The target is the ubiquitin-like-conjugating enzyme ATG10 from Ogataea.

Target sequence: MKENVFENNVAQLAHYIRHKCTNVRTERTVIFALACRDNIQLEIVVFYHQTYAAPLLTFRIWQLQVSDDIETRRLVFDQTLIDKLVTRNGSLRVDRRVDPAITLVDHPVLGKPFYQLHPCQSAQLLEDVALQGPESLEFWWNFYSSVLI

Starting minibinder sequence: QSPEEQDYRVGQKFAAMARFGPGAVDEEEVEEEEEELLKILNPEDRARFLRHKNAFLKILARQ

Computed backbone of the complex, before any changes:
């Protein structure tokens, strides 16, 4: 996907993300959002990665804790929690052929550790389906976010 | 539930099939939900839904 397709449609994508996320905001061409499930919060960051020539979905996980009426959040880097999230999103009978490629990286924009969904095979698949404009980004979001939320 | 929210939810089920395979959803339930959705979408939103559905099915067929 070309960078200008993403940049020209970032606001419409951010609006679409509100179907599943809260606190959706855009700073320049980067989308920030939160999604809560049970006792965890996903901090989601969507941006255009120039080397991959594709949008990326990146996230961090916060564990929500309540003790004696005090609510706190703890940042968690835990592969078991990732596996549980992926299994629950495919909780119906799953005919697994391809695992999600989720890796921990230094975030190219934020300079902090984030998980990323690796884009390489899906970038080709998204080009092959020939969707255009904001519709291609909405399709991209549905495809990648289905792993997590 | 608004038509926009139903569109998103049914679309997410096709996305799950494309990502995880046909066993990721109850296919009979999805067919029923799609049928009801197509009755309530305006023509432009119906065309968009079908383009996205067909795109997801192309991805599923390649796996």
């Amino acid at each position: 996907m070309k960078e200008n397709v993403f940049e020209n449609n970032v606001a419409q994508l951010a609006h679409y993300i509100r179907h599943k996320c809260t606190n959706v905001r855009t700073e320049r061409t980067v989308i920030f959002a939160l999604a809560c499930r049970d006792n965890i919060q996903l901090e989601i960051v969507v941006f255009y990665h120039q080397t991959y020539a594709a949008p990326l979905l990146t996230f961090r996980i916060w564990q929500l804790q309540v003790s004696d009426d005090i609510e706190t959040r703890r940042l968690v880097f835990d592969q078991t929690l990732i596996d549980k999230l992926v299994t629950r999103n495919g909780s119906l009978r799953v005919d697994r052929r391809v695992d999600p490629a989720i890796t921990l990286v230094d975030h190219p924009v934020l300079g902090k550790p984030f998980y990323q969904l690796h884009p390489c095979q899906s970038a080709q698949l998204l080009e092959d389906v020939a969707l255009q404009g904001p519709e291609s980004l909405e399709f991209w979001w549905n495809f990648y976010s289905s792993v997590l939320i | 539930q608004s038509p926009e929210e139903q569109d998103y939810r049914v679309g997410q089920k096709f996305a799950a099939m494309a990502r995880f395979g046909p066993g990721a959803v109850d296919e009979e339930e999805v067919e029923e939900e799609e049928e009801e959705l197509l009755k309530i979408l305006n023509p432009e939103d119906r065309a968009r839904f079908l383009r996205h559905k067909n795109a997801f099915l192309k991805i599923l067929a390649r796996q």

All structures and binding effects here are model predictions, and experiments might show something different.

The first mutant carries Y8W, and its predicted binding to the target gets worse. In the binder's first helix, Y8 lies against target Y16, H19 and K20 and hydrogen-bonds to target W141. Tryptophan keeps H19 and K20 but exchanges Y16 and W141 for I149 and a hydrogen bond to N142. Binder Q12 and A15 both lose their contact with target N142, suggesting that the larger ring fits at its neighbours' expense. The starting design remains the incumbent.

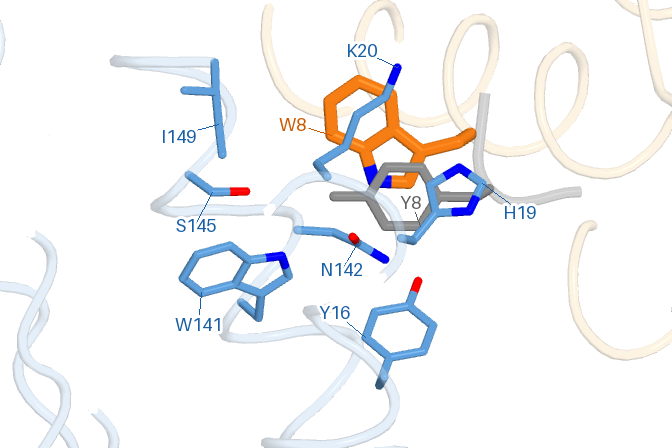
Y8W, with the old side chain in gray, the new one in orange and target residues, including Y16, H19, K20, W141 and N142, in blue. In every panel, a dashed line is a polar contact in that particular model; some don't hold up in repeat predictions, and the text doesn't count them.

The R19Y mutant looks, in the model, like a better binder than the incumbent. Arginine at this first-helix position rests on target F143 and V147, a nonpolar surface that offers its charge no partner. Tyrosine retains both, reaches target V98, P100 and Y144, and forms a main-chain hydrogen bond with V98. An aromatic ring probably covers this patch more effectively, outweighing binder H52's lost contacts with target L131 and E138. The mutant becomes the incumbent.

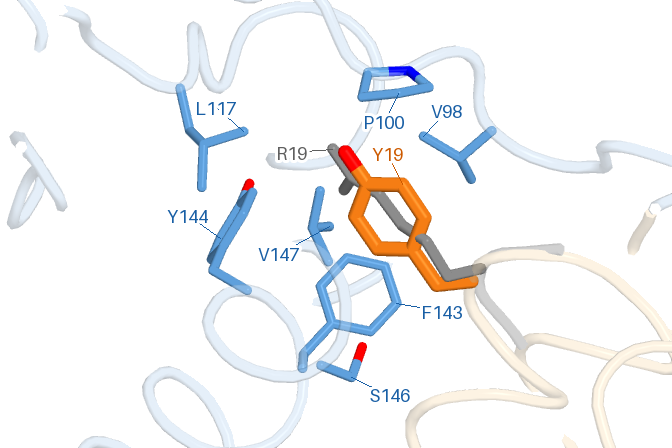
R19Y among target V98, P100, F143, Y144 and V147.

With R51K+Q63V, the predicted grip on the target is looser than before. In the third helix, lysine preserves binder R51's salt bridge to target E135 and adds contact with L131. At the binder's C-terminus, Q63 touches target R97 and L125 and hydrogen-bonds to R97 through the backbone, whereas valine finds no lasting partner. The loss there is a plausible cause, though the lysine may contribute, and neither substitution is kept.

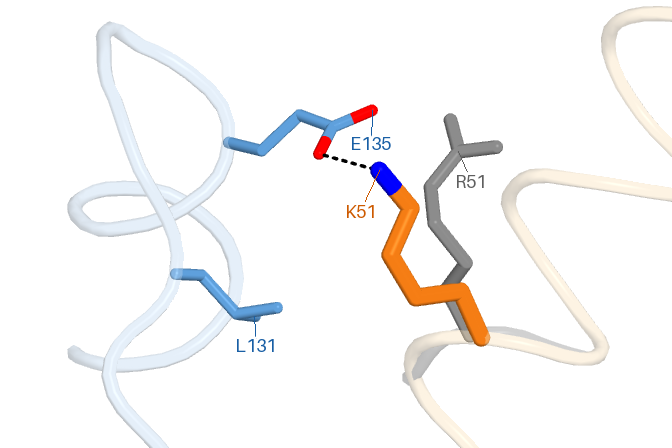
R51K beside target L131 and E135.

Under Q12P, computed affinity for the target falls sharply. Binder Q12 hydrogen-bonds to target S145, while proline makes no stable contact and lacks the amide hydrogen that a mid-helix residue needs. The binder shifts on the target: its K13 meets target L92, but its Y8 loses target K20 and W141, and its A15 leaves target N142. Distortion of the first helix would explain such widespread damage. The incumbent stands.

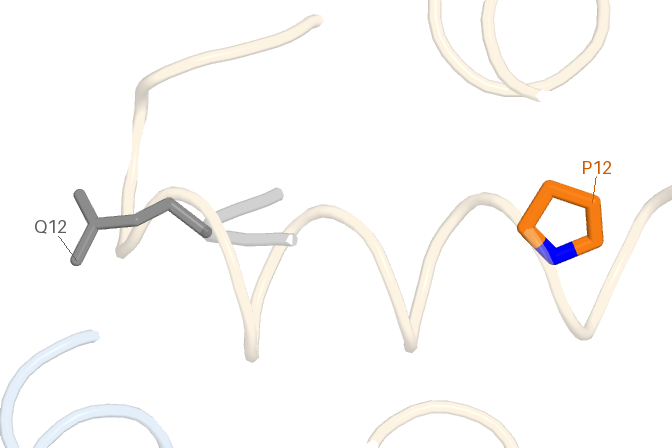
Q12P, with the old binder laid onto the new pose and no target residue near enough to draw.

When it comes to R51H, predicted binding gets much worse. Histidine touches target L131, but the salt bridge to target E135 disappears. Shorter than arginine and mostly uncharged at neutral pH, it seems a poor partner for the glutamate. Because this substitution comes alone, it is good evidence for the value of a long, positive side chain here, and R51 stays.

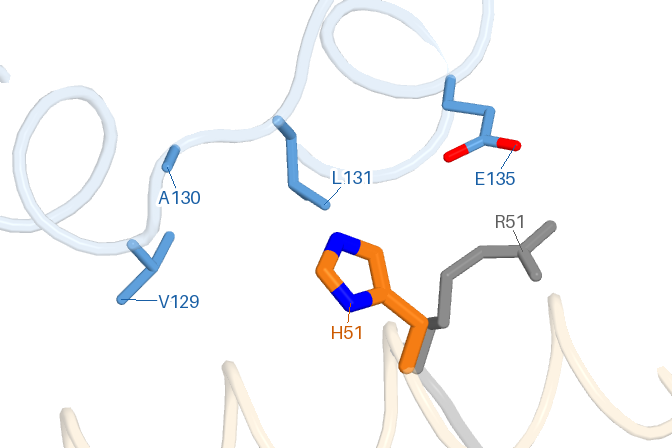
R51H near target V129, A130, L131 and E135.

The A18D+F20L mutant is predicted to be a far worse binder than the incumbent, and the model cannot place it reliably on the target. In the incumbent, binder A18 sits against target F143, and binder F20 against target V86 and V147. Aspartate would bring a negative charge to an aromatic face, and leucine would offer the valines less surface. Either could be responsible, and both are discarded.

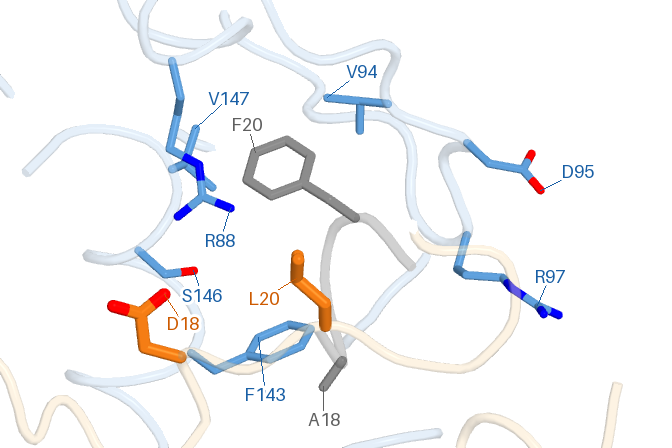
F20L and A18D laid onto the earlier design's pose, near target V94, F143 and V147.

The Y19F+I59L mutant's modelled grip is looser than the incumbent's. Without the hydroxyl, binder residue 19 still covers target V98, P100, F143 and V147, but loses Y144, and its main-chain hydrogen bond moves from V98 to R97. Leucine at third-helix position 59 meets the same target residues as isoleucine: L125, V129, F139 and F143. Elsewhere, binder F20 loses target V86, while binder R48 and H52 gain target E135 and L131, respectively. These mixed changes single out neither substitution, and the incumbent is retained.

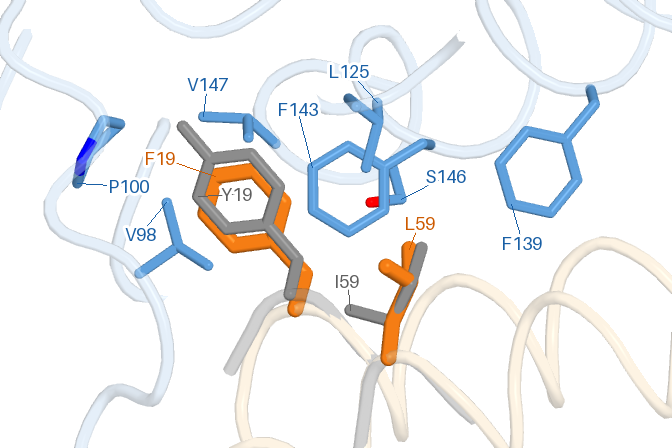
Y19F and I59L with target V98, P100, L125, F139, F143 and V147.

Under F56L, predicted affinity goes down. Leucine in the third helix still touches target F139 and F143, as binder F56 does, but probably fills the space beside these rings less well. Binder I59 also loses target V129, although binder F20 gains target V98. The phenylalanine is kept.

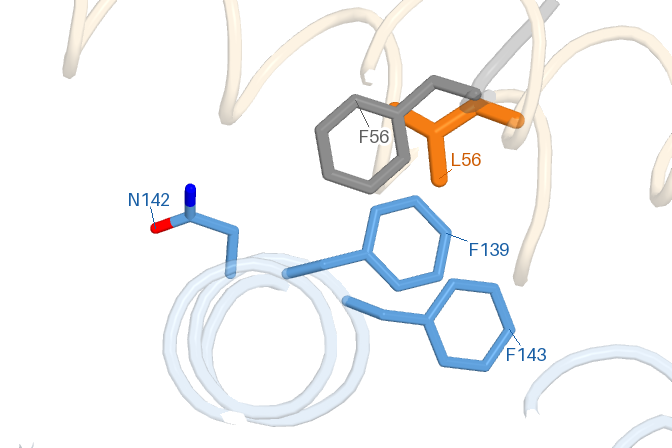
F56L against target F139, N142 and F143.

With E5Q+G11L, binding is predicted to get much better. Both substitutions lie in the first helix. Binder E5's hydrogen bond to target H19 gives way to a glancing contact from glutamine, and leucine only brushes target Y16 and N142, where glycine had no consistent partner. Further away, binder H52 regains target L131 and binder F56 adds target N142. The direct contacts hardly explain so large a gain. Replacing a flexible glycine may stabilize the helix, but neither substitution is tested alone, and they enter the new incumbent together.

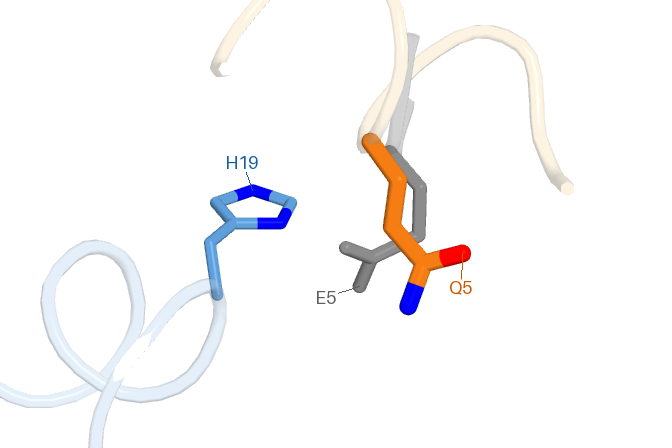
E5Q next to target H19.

The A24D+R62K mutant looks, by prediction, neither better nor worse than the incumbent. Binder loop residue 24 merely grazes the target, at L92 and R93 as alanine and at S91 as aspartate. At the end of the third helix, lysine preserves binder R62's salt bridge to target D128 but gives up L125, and binder F20 loses target V94. The retained charge pair may be what matters most at position 62. With no advantage, the mutant is not carried forward.

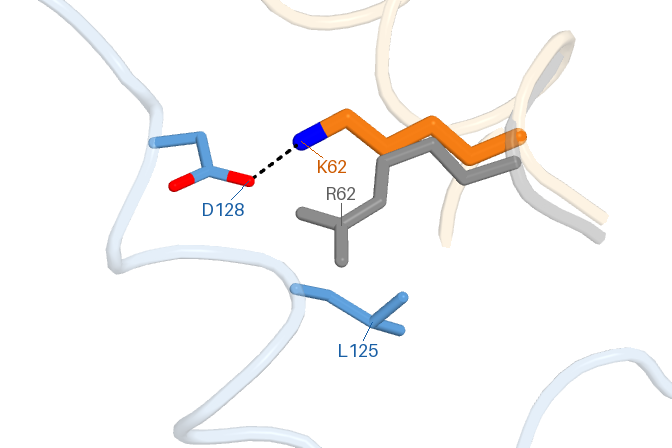
R62K beside target L125 and D128.

For K13F+Y19R, the computed grip is far looser than before, and no credible binding arrangement emerges. Binder K13 has no regular target contact, so phenylalanine there adds a hydrophobic ring with no established partner. The reversion at binder position 19 removes the tyrosine that covers target V98, P100, F143 and V147. That loss probably hurts, but the starting design docks with arginine there, so the reversion may not be the whole explanation. The incumbent is unchanged.

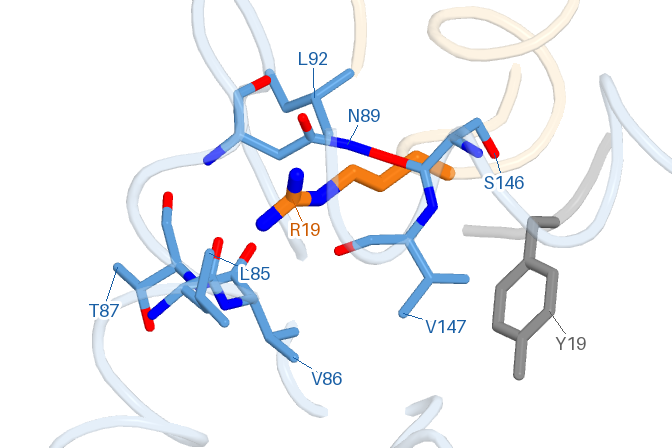
Y19R laid onto the earlier design's pose, near target V86, L92, S146 and V147.

Under F56L, now on the incumbent that includes Q5 and L11, predicted affinity drops steeply. Binder F56 here spans target F139, N142 and F143, and leucine holds only F139. The first helix suffers too, as binder Y8 loses its packing against target W141 and binder Y19 loses target V98. The penalty is larger than before, perhaps because the ring now supports more of the interface, and F56 again stays.

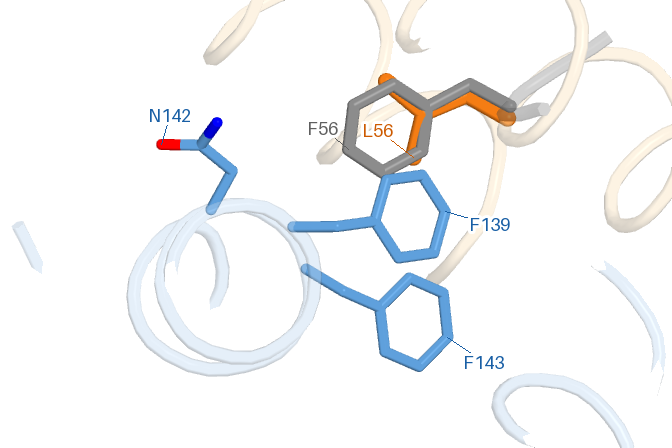
F56L in the newer background, with target F139, N142 and F143.

When it comes to R51Y+F56L, modelled binding gets much worse, with no dependable placement on the target. Tyrosine cannot reproduce binder R51's salt bridge to target E135, and leucine removes the ring that meets target F139, N142 and F143. Since F56L alone is already very costly in this background, the tyrosine's share is unknown. Neither is adopted.

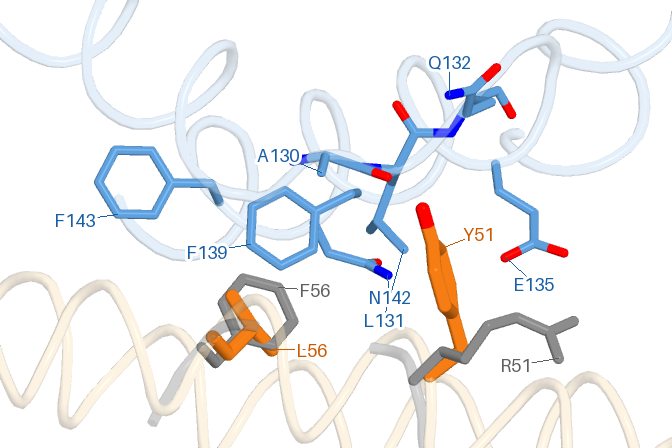
F56L and R51Y laid onto the earlier design's pose, near target L131, E135, F139, N142 and F143.

The F20Y+H52Q mutant is expected to be a worse binder than the incumbent. Binder F20 contacts target V86, V94 and V147, but tyrosine keeps only V147, possibly because its hydroxyl sits poorly among valines. In the third helix, binder H52 lies against target L131, E135 and F139 and hydrogen-bonds to E135. Glutamine forms backbone hydrogen bonds with target E135 and F139 but keeps only the packing on F139. Binder R48 gains target E135, and binder R62 moves from target L125 towards D128. Both substituted sites lose packing, so either may explain the decline, and both are dropped.

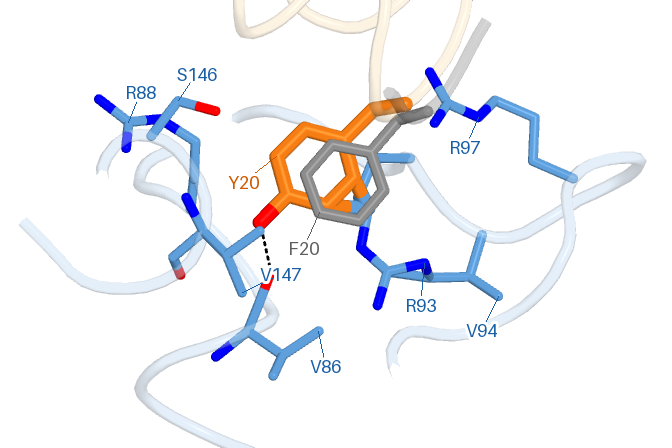
F20Y near target V86, V94 and V147.

The A24G+I59K mutant's predicted grip is far looser than before, and its position on the target is left uncertain. Glycine makes the binder loop more flexible at a residue that scarcely meets target L92 and R93. Lysine puts a charge where binder I59 nestles among target L125, V129, F139 and F143. Burying that charge is the likelier cause, although the pair does not isolate it. The incumbent stands.

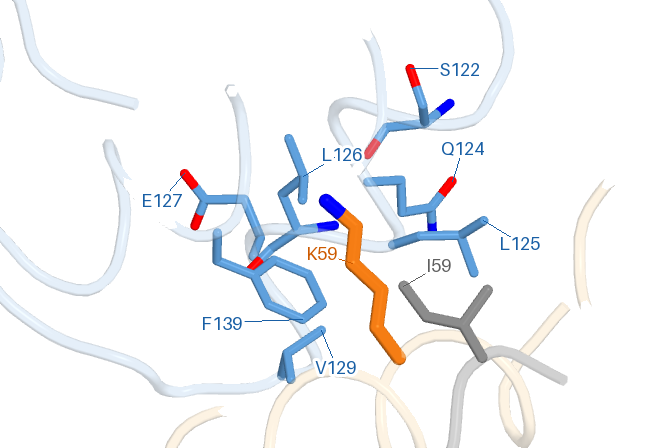
I59K laid onto the earlier design's pose, near target L125, V129 and F139.

Under R48K+H52Q, computed affinity goes down. Lysine maintains third-helix R48's salt bridge to target E138 and also touches E135. Glutamine keeps target F139 and hydrogen-bonds to N142, but abandons L131 and E135. Binder F20 loses target V94, and binder R62 again trades packing on target L125 for D128. Both mutants containing H52Q lose ground, which suggests that the histidine ring is useful, though neither tests it alone. These substitutions are not kept.

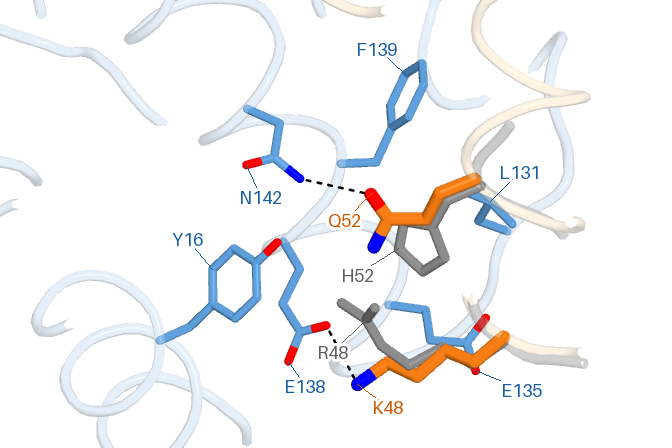
H52Q and R48K with target L131, E135, E138, F139 and N142.

The best design overall is therefore E5Q+G11L+R19Y, which has a confidently modelled interface and is predicted to bind far better than the starting design.

Final sequence: QSPEQQDYRVLQKFAAMAYFGPGAVDEEEVEEEEEELLKILNPEDRARFLRHKNAFLKILARQ

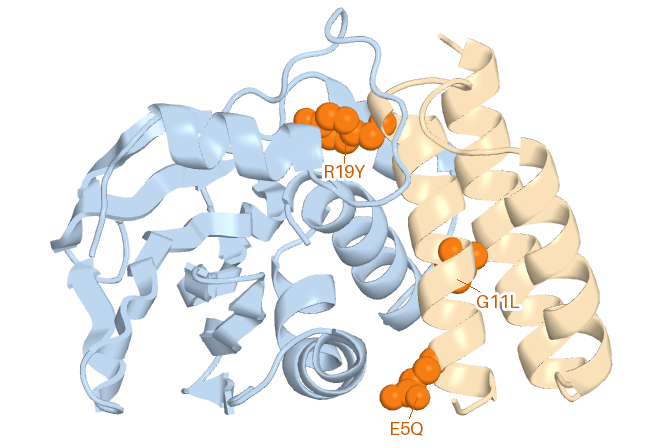
The final complex, with the target in pale blue, the binder in pale orange and the side chains that differ from the start as orange spheres.

Against ATG10, the predictions favor a binder whose first and third helices cover the nonpolar surface around target F139, F143 and V147. On the first helix, they favor tyrosine at 19 for target V98, P100, F143 and V147, phenylalanine at 20 for target V86, V94 and V147, and small alanines at 15 and 18 against target N142 and F143. Binder Y8 and Q12 supply hydrogen bonds to target W141, N142 and S145, and Q5 and L11 are favored as a pair despite making little contact.

On the third helix, the predictions favor phenylalanine at 56, with alanine at 55 and isoleucine at 59 completing the hydrophobic face, and histidine at 52 against target L131, E135 and F139. Long, positive side chains at binder positions 48, 51 and 62 pair with target E138, E135 and D128, respectively. The clearest things to avoid are tryptophan at 8, proline at 12, histidine at 51 and leucine at 56. Evidence from paired substitutions also argues, less firmly, against charges at 18 or 59 and against replacing the rings at 20 and 52.